The target is a Nudix hydrolase domain-containing protein from Streptomyces, with this sequence: MPQKTASSGRSYAAHYADVHLIVRQGDEILMGRRVESQRVFPGLFQVPAGLMEEDEPAALAAAREFAEETGATVDPADVRFVHLMHHVSTHAGDPRIAFFFEADRWHGTIGNPEPDKCEGWAWHKTAALPEPMPPYLAVAMQHIADGIPYSQYAWPSA

The starting design is an 85-residue minibinder: GLKQRTAEEVFKEIMEAMDKLLKDPTPSNKLIVLQLYIVFKKVPGKSPENISKVADKIDEVVEFLKDSDSPDAKYFLRRIEKLRR

Backbone model:
């Protein structure tokens, strides 16, 4: 959990921040199924993603997660912002700032260096994305397709 | 179908990336080395000799960058220190 510093009893927002990289090849994107033994979203399809580390810019975190999870590399100059989702995580109930980036260029071969976390990565048509996906991710990807740069998810309406 | 780079392929790539960084220390060249080091750490089948060569080359890069005031060089130095343990 993020730590907050209170002064005079005041409380300020503390959020985890995570990043997502939508890697595109033509009309396909890179997705992989989380292994069934995962604590969070077992068996669900994901994009390369993870928490930002201390002292880490969001776009660089996206590049790092891509390298960690696929073994390929991406020039951070090719990482483009596409969406920000302010949401309450459905698995933990904590508030999150979720960055979504895109890339359509990378170096090396996409493999699966974390087979204990992911069943492997494959290309999926954007018109026929695999199921199941985490609900927040499905919503974010629809917003990205619609060109919407910001959304709120799992907060009370109005 | 999974595809994987071999340890020898990744070794060659990170050594070339570090050579490129030393010749032209752009922000992109620094950030690519950080990513390739992550990939190198994870790839199975690394020889002890190649592990040592990468460690020595990283020491050379660190020495080359240690007095730079650029934000990307400072970021590289902090991140590589964390990645090396």
């Amino acid at each position: 959990m993020p730590q907050k510093t209170a002064s005079s009893g005041r409380s300020y927002a503390a959020h985890y921040a995570d990043v997502h990289l939508i890697v595109r090849q033509g009309d396909e994107i890179l997705m992989g199924r989380r292994v069934e033994s995962q604590r969070v979203f077992p068996g669900l399809f994901q994009v390369p993603a993870g928490l930002m580390e201390e002292d880490e810019p969001a776009a660089l975190a996206a590049a790092r997660e891509f390298a960690e999870e696929t073994g390929a590399t991406v020039d951070p100059a090719d990482v483009r912002f596409v969406h920000l989702m302010h949401h309450v995580s459905t698995h933990a109930g904590d508030p999150r700032i979720a960055f979504f980036f895109e890339a359509d260029r990378w170096h090396g071969t996409i493999g699966n260096p974390e087979p204990d976390k992911c069943e492997g990565w494959a290309w999926h048509k954007t018109a026929a994305l695999p199921e199941p996906m985490p609900p927040y991710l499905a919503v974010a990807m629809q917003h990205i397709a619609d060109g919407i740069p910001y959304s709120q998810y799992a907060w009370p309406s109005a | 179908g999974l595809k994987q780079r071999t340890a020898e392929e990744v070794f060659k790539e990170i050594m070339e990336a570090m050579d490129k960084l030393l010749k032209d220390p752009t922000p992109s060249n620094k950030l690519i080395v950080l990513q390739l080091y992550i990939v190198f750490k994870k790839v199975p089948g690394k020889s002890p000799e190649n592990i040592s060569k990468v460690a020595d080359k990283i020491d050379e890069v660190v020495e080359f960058l240690k007095d730079s005031d650029s934000p990307d060089a400072k970021y590289f130095l902090r991140r590589i220190e964390k990645l090396r343990r």

The site centers on a target helix carrying Leu60, Ala63, Arg64, Ala67 and Glu68. An acidic loop from Glu53 to Glu56 lies before it, the stretch from Gly71 to Pro76 follows it, and another loop, Gly108 to Glu114, lies nearby. The binder lays its second helix across the middle, meets the acidic loop with its fourth helix, and reaches toward target Thr109 with its N-terminal loop.

Every structure here is modeled, so read each effect on binding as a prediction, not a measurement. Mutations are always in the binder, and each variant is compared with the parent sequence, the best design up to that point.

The first variant combines Leu2Ala, Ile38Val and Tyr75Ala. Leu2 grazes target Trp121, Ile38 rests against Arg64 and Glu68, and Tyr75 covers Pro57 and Leu60. The mutations leave a much weaker predicted binder, with no reliable placement on the target. All three shrink a side chain, so lost packing is a plausible cause, though no single mutation can be blamed.

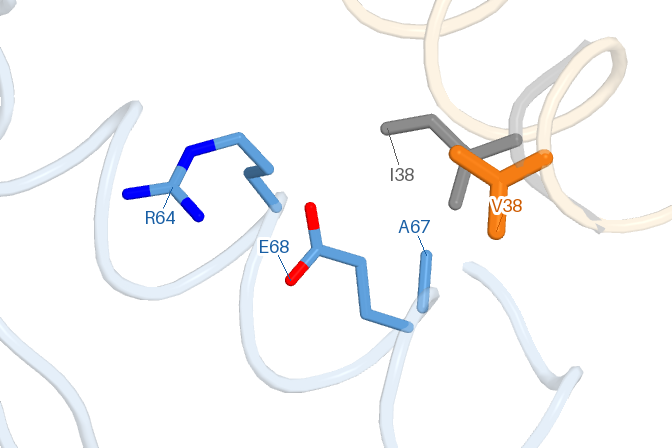
Ile38Val beside target Arg64, Ala67 and Glu68, with the old side chain in gray, the new one in orange and target residues in blue. Dashes in these pictures mark polar contacts in a single prediction; a bond that most other predictions lack is treated as absent in the text.

Lys30Val changes a second-helix residue that has no lasting contact with the target. Predicted binding by this variant surpasses that of the parent sequence, and it becomes the new parent. Valine makes no steady contact either, but elsewhere binder Tyr75 gains a hydrogen bond to target Glu56 and Arg78 gains one to the Asp55 backbone, while Arg79 loses its salt bridge to Glu56. The effect seems indirect, perhaps a shift in how the helices sit.

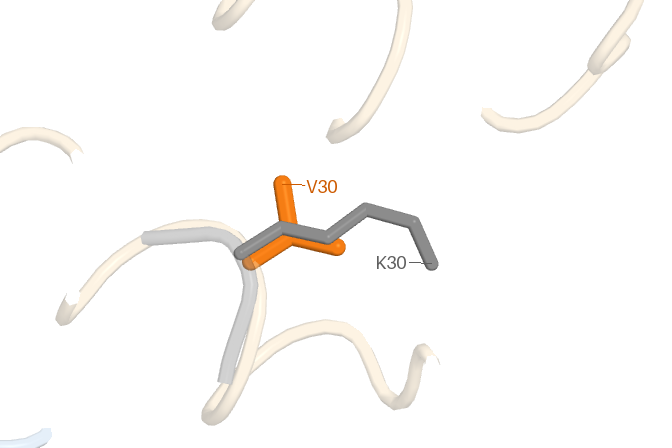
Lys30Val, with no target residue close enough to draw.

Next come Leu31Lys, Ile32Leu and Arg79Glu. Leu31 nestles against target Leu60 and Pro76, Ile32 brushes Val74 and Asp75, and Arg79 forms a salt bridge with Glu53 while lying near the similarly charged Arg64. Carrying these mutations, the binder is predicted to bind far worse, and no dependable complex emerges. A charge on a nonpolar patch and an acid facing an acidic loop are both reasonable suspects.

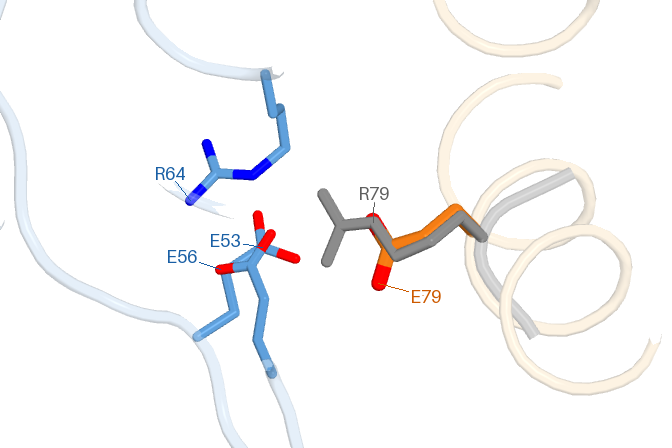
Arg79Glu with target Glu53, Glu56 and Arg64.

Leu2Ile alters the loop residue that just reaches target Trp121. Modeling suggests that the binder retains about the same affinity, and the parent stays. Isoleucine packs against target Ile110 and Trp121, and binder Lys3 meets Thr109, while Gln35 loses touch with Ala63. Extra packing by this probably flexible end seems to count for little.

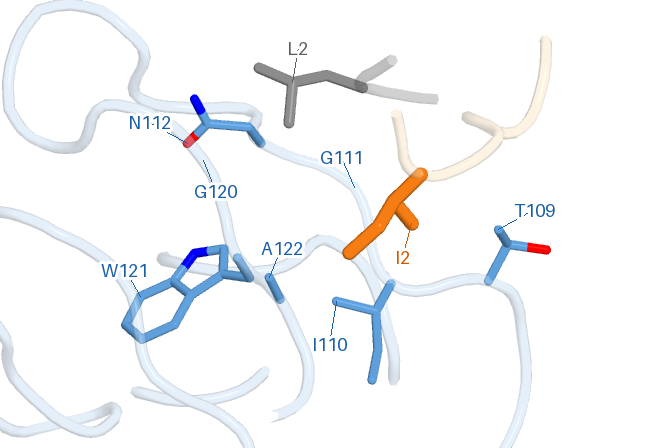
Leu2Ile among target Ile110, Gly111, Asn112 and Trp121.

Ser28Lys and Lys42Trp arrive together. Ser28 hydrogen-bonds to target Asp75, while Lys42 bonds to the Glu68 backbone and pairs with Glu114. The binder ends up binding much worse in the prediction. Lys28 forms a salt bridge with Asp75, but Trp42 finds no steady partner, and binder Gln35 again leaves Ala63. Losing a lysine suited to this acidic corner may outweigh the new bridge, although neither mutation is tested alone.

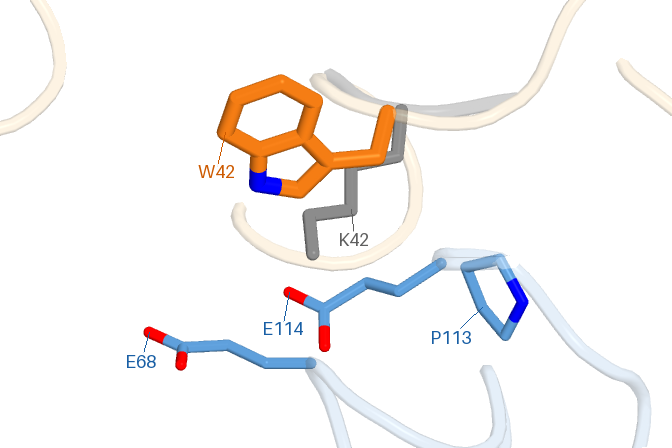
Lys42Trp near target Glu68, Pro113 and Glu114.

Leu2Ile returns, now with Arg5Asp. Leu2 is still at the fringe of target Trp121, and Arg5 hydrogen-bonds to the Gly71 backbone and leans on Gly108. Once these are introduced, the design becomes a tighter predicted binder, and both are carried forward. Ile2 only skims target Gly111 and Asn112, whereas Asp5 packs against Thr109 and hydrogen-bonds to both its backbone and its side chain. Since Leu2Ile alone changed little, the aspartate probably supplies the gain, its short carboxylate holding the two loops together.

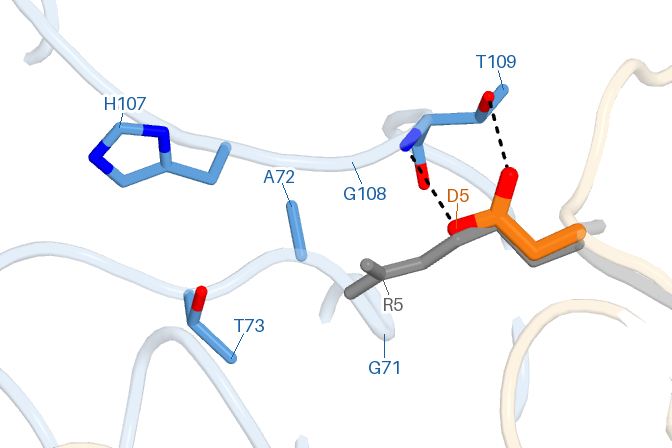
Arg5Asp with target Gly71, Gly108 and Thr109.

Leu31Tyr, Ile32Ser and Val39Asn all fall on the second helix. Leu31 sits on target Leu60 and Pro76, Ile32 lightly touches Thr73 through Asp75, and Val39 lies over Ala67 and Gly71. The trio leaves a far weaker binder in the model, without a trustworthy pose. Each mutation adds a polar group to a nonpolar helix face, where burial would probably cost hydrogen bonds to water.

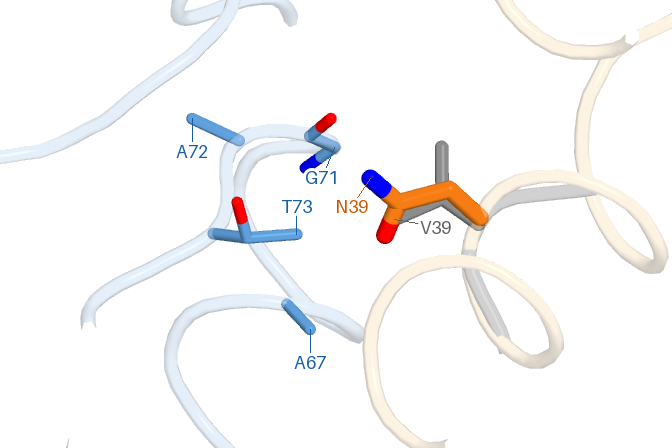
Val39Asn laid onto the parent's pose, near target Ala67, Gly71, Ala72 and Thr73.

On the fourth helix, Tyr75Arg is paired with Arg79Asn. Tyr75 spans target Glu56, Pro57 and Leu60, hydrogen-bonding to Glu56, and Arg79 pairs with Glu53. Computed binding trails the parent's by a wide margin. Arg75 still reaches Pro57 and Leu60 and bonds to the Asp55 backbone, but binder Arg78 loses its own bond there, and Asn79 hardly reaches Glu53. Binder Ile38 and Val39 also leave Ala67. Giving up both the ring and the salt bridge may unsettle the wider interface.

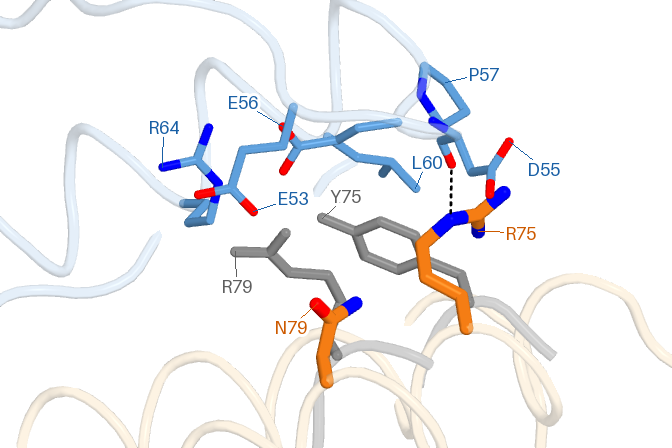
Tyr75Arg and Arg79Asn facing target Glu53, Asp55, Glu56, Pro57 and Leu60.

Another variant carries Leu31Phe, Lys42Met and Arg78Glu. Leu31 contacts target Leu60 and Pro76, Lys42 engages Glu68, Pro113 and Glu114, and Arg78 lies along Asp55, bonding to its backbone. With these changes the binder is expected to bind far worse, and the model cannot place it with confidence. Two positive charges disappear beside target acids, one of them reversed, and the phenyl ring may crowd its patch. Any of these could contribute.

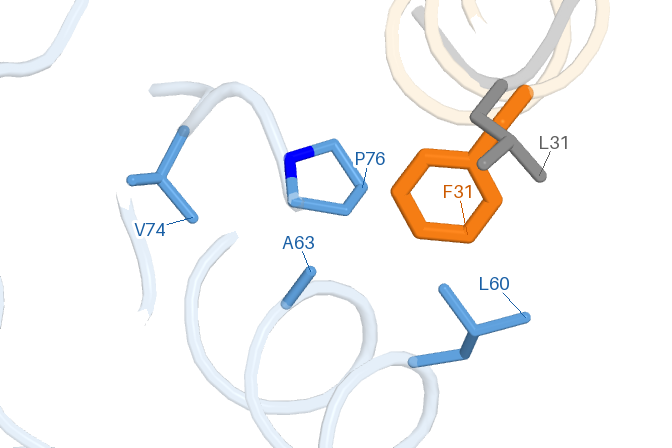
Leu31Phe laid onto the parent's pose, near target Leu60, Ala63, Val74 and Pro76.

Asp5Val and Tyr75Phe change the residues that hydrogen-bond to target Thr109 and Glu56, respectively. Modeling suggests that the binder loses affinity. Val5 packs on target Gly111 instead, and Phe75 keeps the ring's packing but has no hydroxyl to offer Glu56. Binder Lys3 gains a backbone bond to Asn112, while Lys42 and Arg78 lose their bonds to the target backbone. Nonpolar contact appears to be a poor substitute at one or both positions.

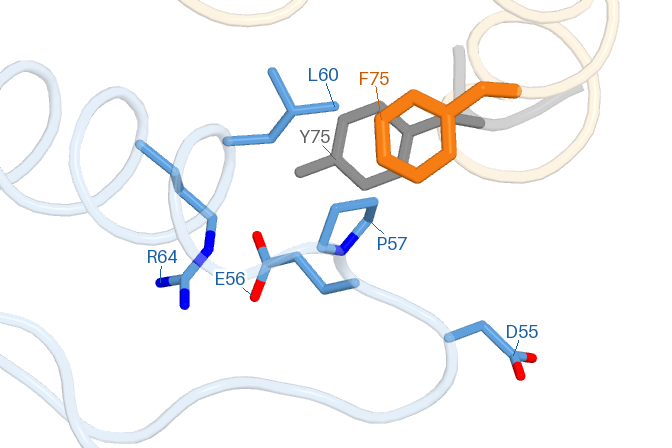
Tyr75Phe with target Glu56, Pro57 and Leu60.

Ile2His replaces a side chain in glancing contact with target Gly111 and Asn112. The binder ends up with about the same predicted binding, so isoleucine stays. Histidine has no consistent partner, which again suggests that position 2 bears little load.

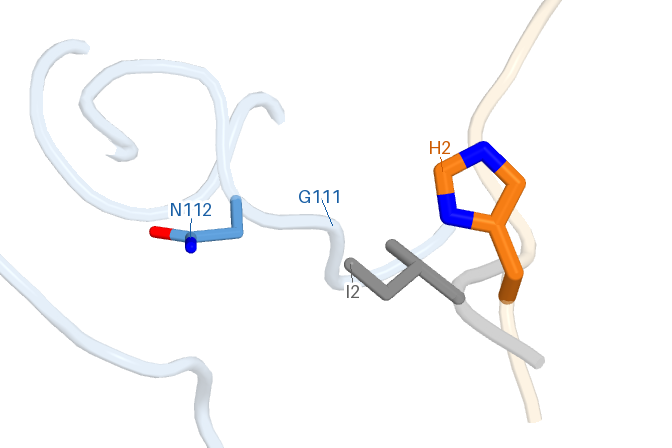
Ile2His near target Gly111 and Asn112.

Gln35Leu goes to the middle of the interface, where glutamine packs against target Ala63, Ala67 and Thr73 and hydrogen-bonds to the Val74 backbone. With leucine introduced, the binder is predicted to be neither tighter nor weaker, and the parent stands. Leucine keeps the packing without the hydrogen bond. Filling this space may be what matters, or easier burial may offset the missing bond.

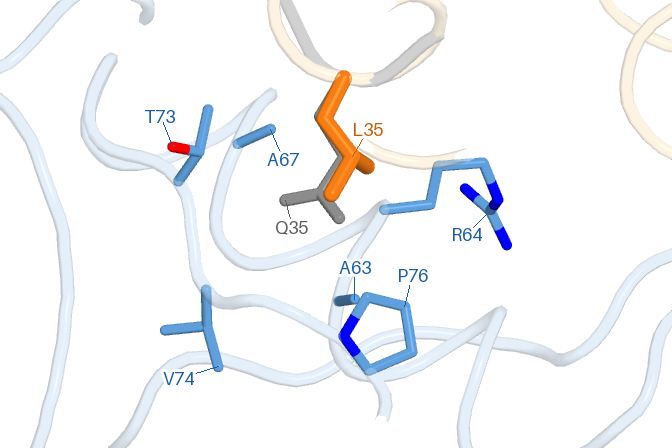
Gln35Leu among target Ala63, Ala67, Thr73 and Val74.

Arg78Val swaps the residue that lies against target Asp55 and bonds to its backbone. This leaves a weaker predicted binder. Valine makes no lasting contact, and binder Val39 slips off Ala67, although Arg79 gains packing on Glu53. As a single mutation, it is good evidence that the acidic loop prefers arginine's reach and polar, positive tip to a short nonpolar group.

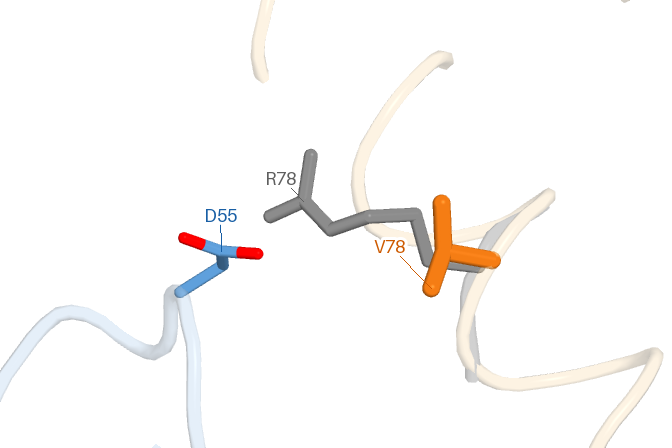
Arg78Val beside target Asp55.

Ile2Leu, Asp5Gln and Val39Ile come as a set. Ile2 skims target Gly111 and Asn112, Asp5 holds Thr109, and Val39 covers Ala67 and Gly71. The variant's modeled binding resembles the parent's, and it is not adopted. Leu2 packs on target Gly111, Gly120 and Trp121, Gln5 only brushes Gly71 and Thr109, and Ile39 extends to Ala72 as binder Ile38 leaves Ala67. Added packing may be balancing the lost hydrogen bonds.

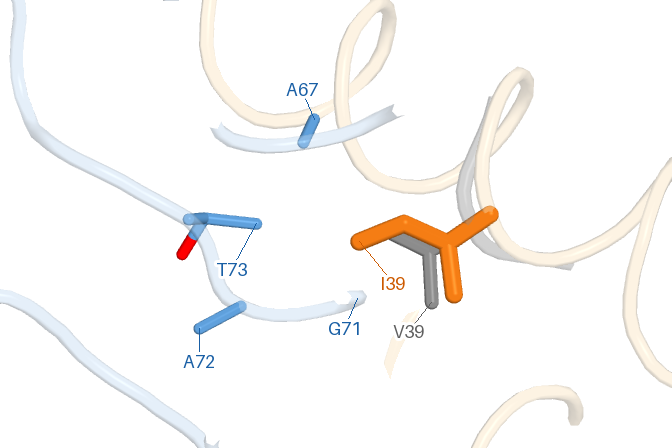
Val39Ile over target Ala67, Gly71, Ala72 and Thr73.

Asp5Tyr, Leu36Ile and Arg79Ser touch separate parts of the site: Asp5 bonds to target Thr109, Leu36 rests on Thr73, and Arg79 pairs with Glu53. Carrying them, the binder is predicted to bind much worse, with no convincing docked arrangement. Removing polar anchors at both ends of the interface could explain this, though the altered branching at position 36 cannot be ruled out.

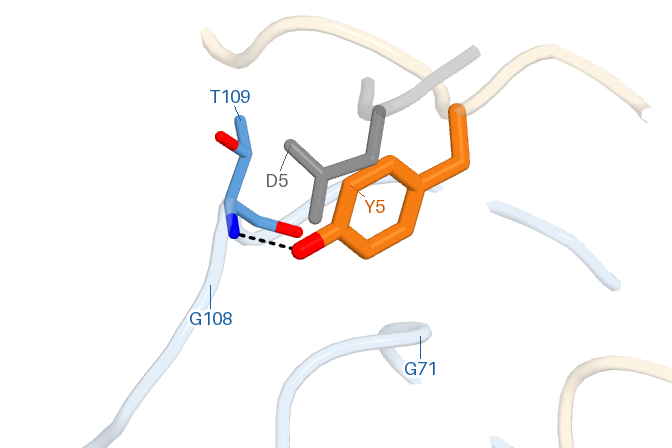
Asp5Tyr near target Gly71, Gly108 and Thr109.

Leu31Val, Val39Ile and Arg79Lys each preserve the character of the side chain. Leu31 meets target Leu60 and Pro76, Val39 meets Ala67 and Gly71, and Arg79 bridges to Glu53. Modeling suggests that the binder gains affinity, and all three enter the parent sequence. Val31 keeps the same partners, Ile39 adds Ala72, and Lys79 forms salt bridges with both Glu53 and Glu56, though it remains near Arg64. Binder Ile38 shifts from Ala67 to Arg64. Better fit and fuller charge pairing are plausible reasons, but the credit belongs to the set.

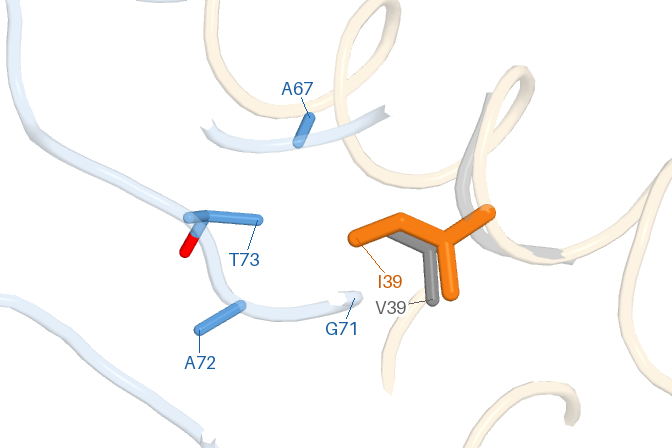
Val39Ile with target Ala67, Gly71, Ala72 and Thr73.

Tyr37Phe removes a hydroxyl from a second-helix residue with no stable target contact. The design ends up binding about as well as before in the model, and tyrosine is kept. Phenylalanine stays out of the interface too, so the target is probably indifferent to the change.

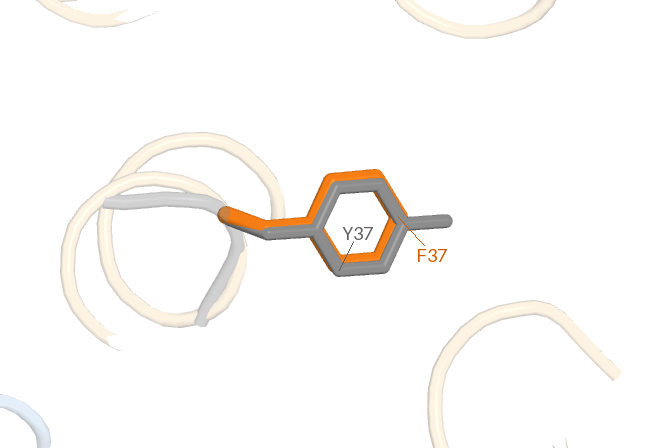
Tyr37Phe, with no target residue within drawing distance.

Ser28Arg, Lys42His and Lys79His all face acids. Ser28 bonds to target Asp75, Lys42 to the Glu68 backbone and Glu114, and Lys79 to Glu53 and Glu56. Once they are introduced, the design becomes a far weaker predicted binder whose position on the target is uncertain. Histidine is shorter than lysine and mostly neutral, so it probably cannot sustain those salt bridges. The bulk of Arg28 may also matter.

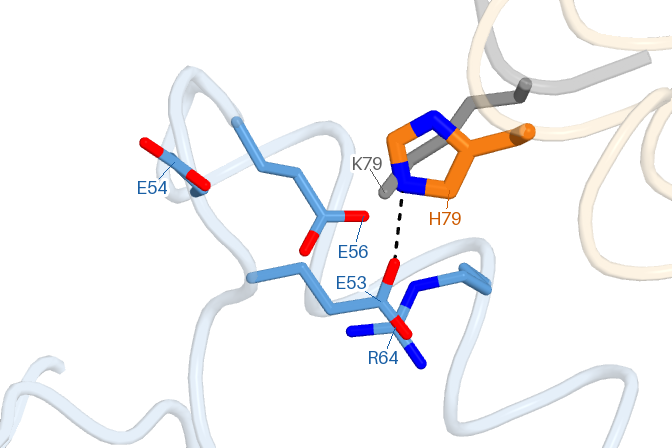
Lys79His near target Glu53, Glu54, Glu56 and Arg64.

The best design overall carries Leu2Ile, Arg5Asp, Lys30Val, Leu31Val, Val39Ile and Arg79Lys. It has a confidently modeled interface and is predicted to bind far better than the start: GIKQDTAEEVFKEIMEAMDKLLKDPTPSNVVIVLQLYIIFKKVPGKSPENISKVADKIDEVVEFLKDSDSPDAKYFLRKIEKLRR

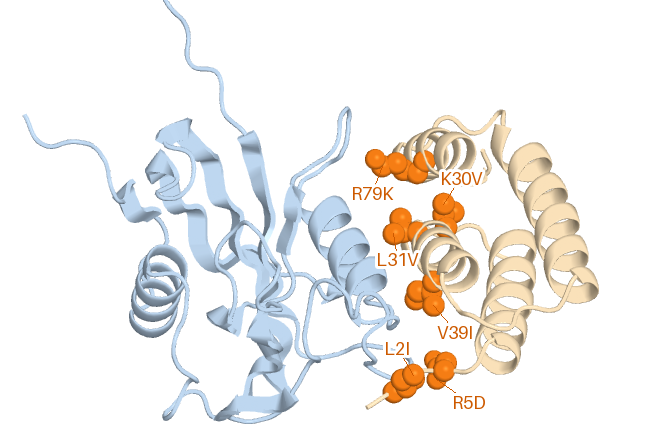
The final complex, with the target in pale blue, the binder in pale orange and side chains that differ from the start as orange spheres.

For this target, the predictions favor a compact nonpolar center with polar anchors around it. On the binder's second helix, that means a modest aliphatic residue at 31 against target Leu60 and Pro76, leucine at 36 on Thr73, and isoleucines at 38 and 39 along Arg64 to Ala72. Position 35 accepts glutamine or leucine.

Around that center, they favor long, positive side chains facing the target's acids: binder Lys42 toward Glu114, Arg78 toward Asp55, and Lys79 toward Glu53 and Glu56. Binder Tyr75 offers both a ring for Pro57 and Leu60 and a hydroxyl for Glu56, while Asp5 and Ser28 supply short hydrogen-bonding groups for Thr109 and Asp75. Position 2 is tolerant, and valine is preferred to lysine at 30 despite making no steady contact.

The changes to avoid are charged or aromatic residues at 31, a polar residue at 39, large basic residues at 28, replacement of Tyr75, and loss of positive charge at 42, 78 or 79. Of these, only the loss of Arg78 is tested alone, so the rest are inferences from combined mutations.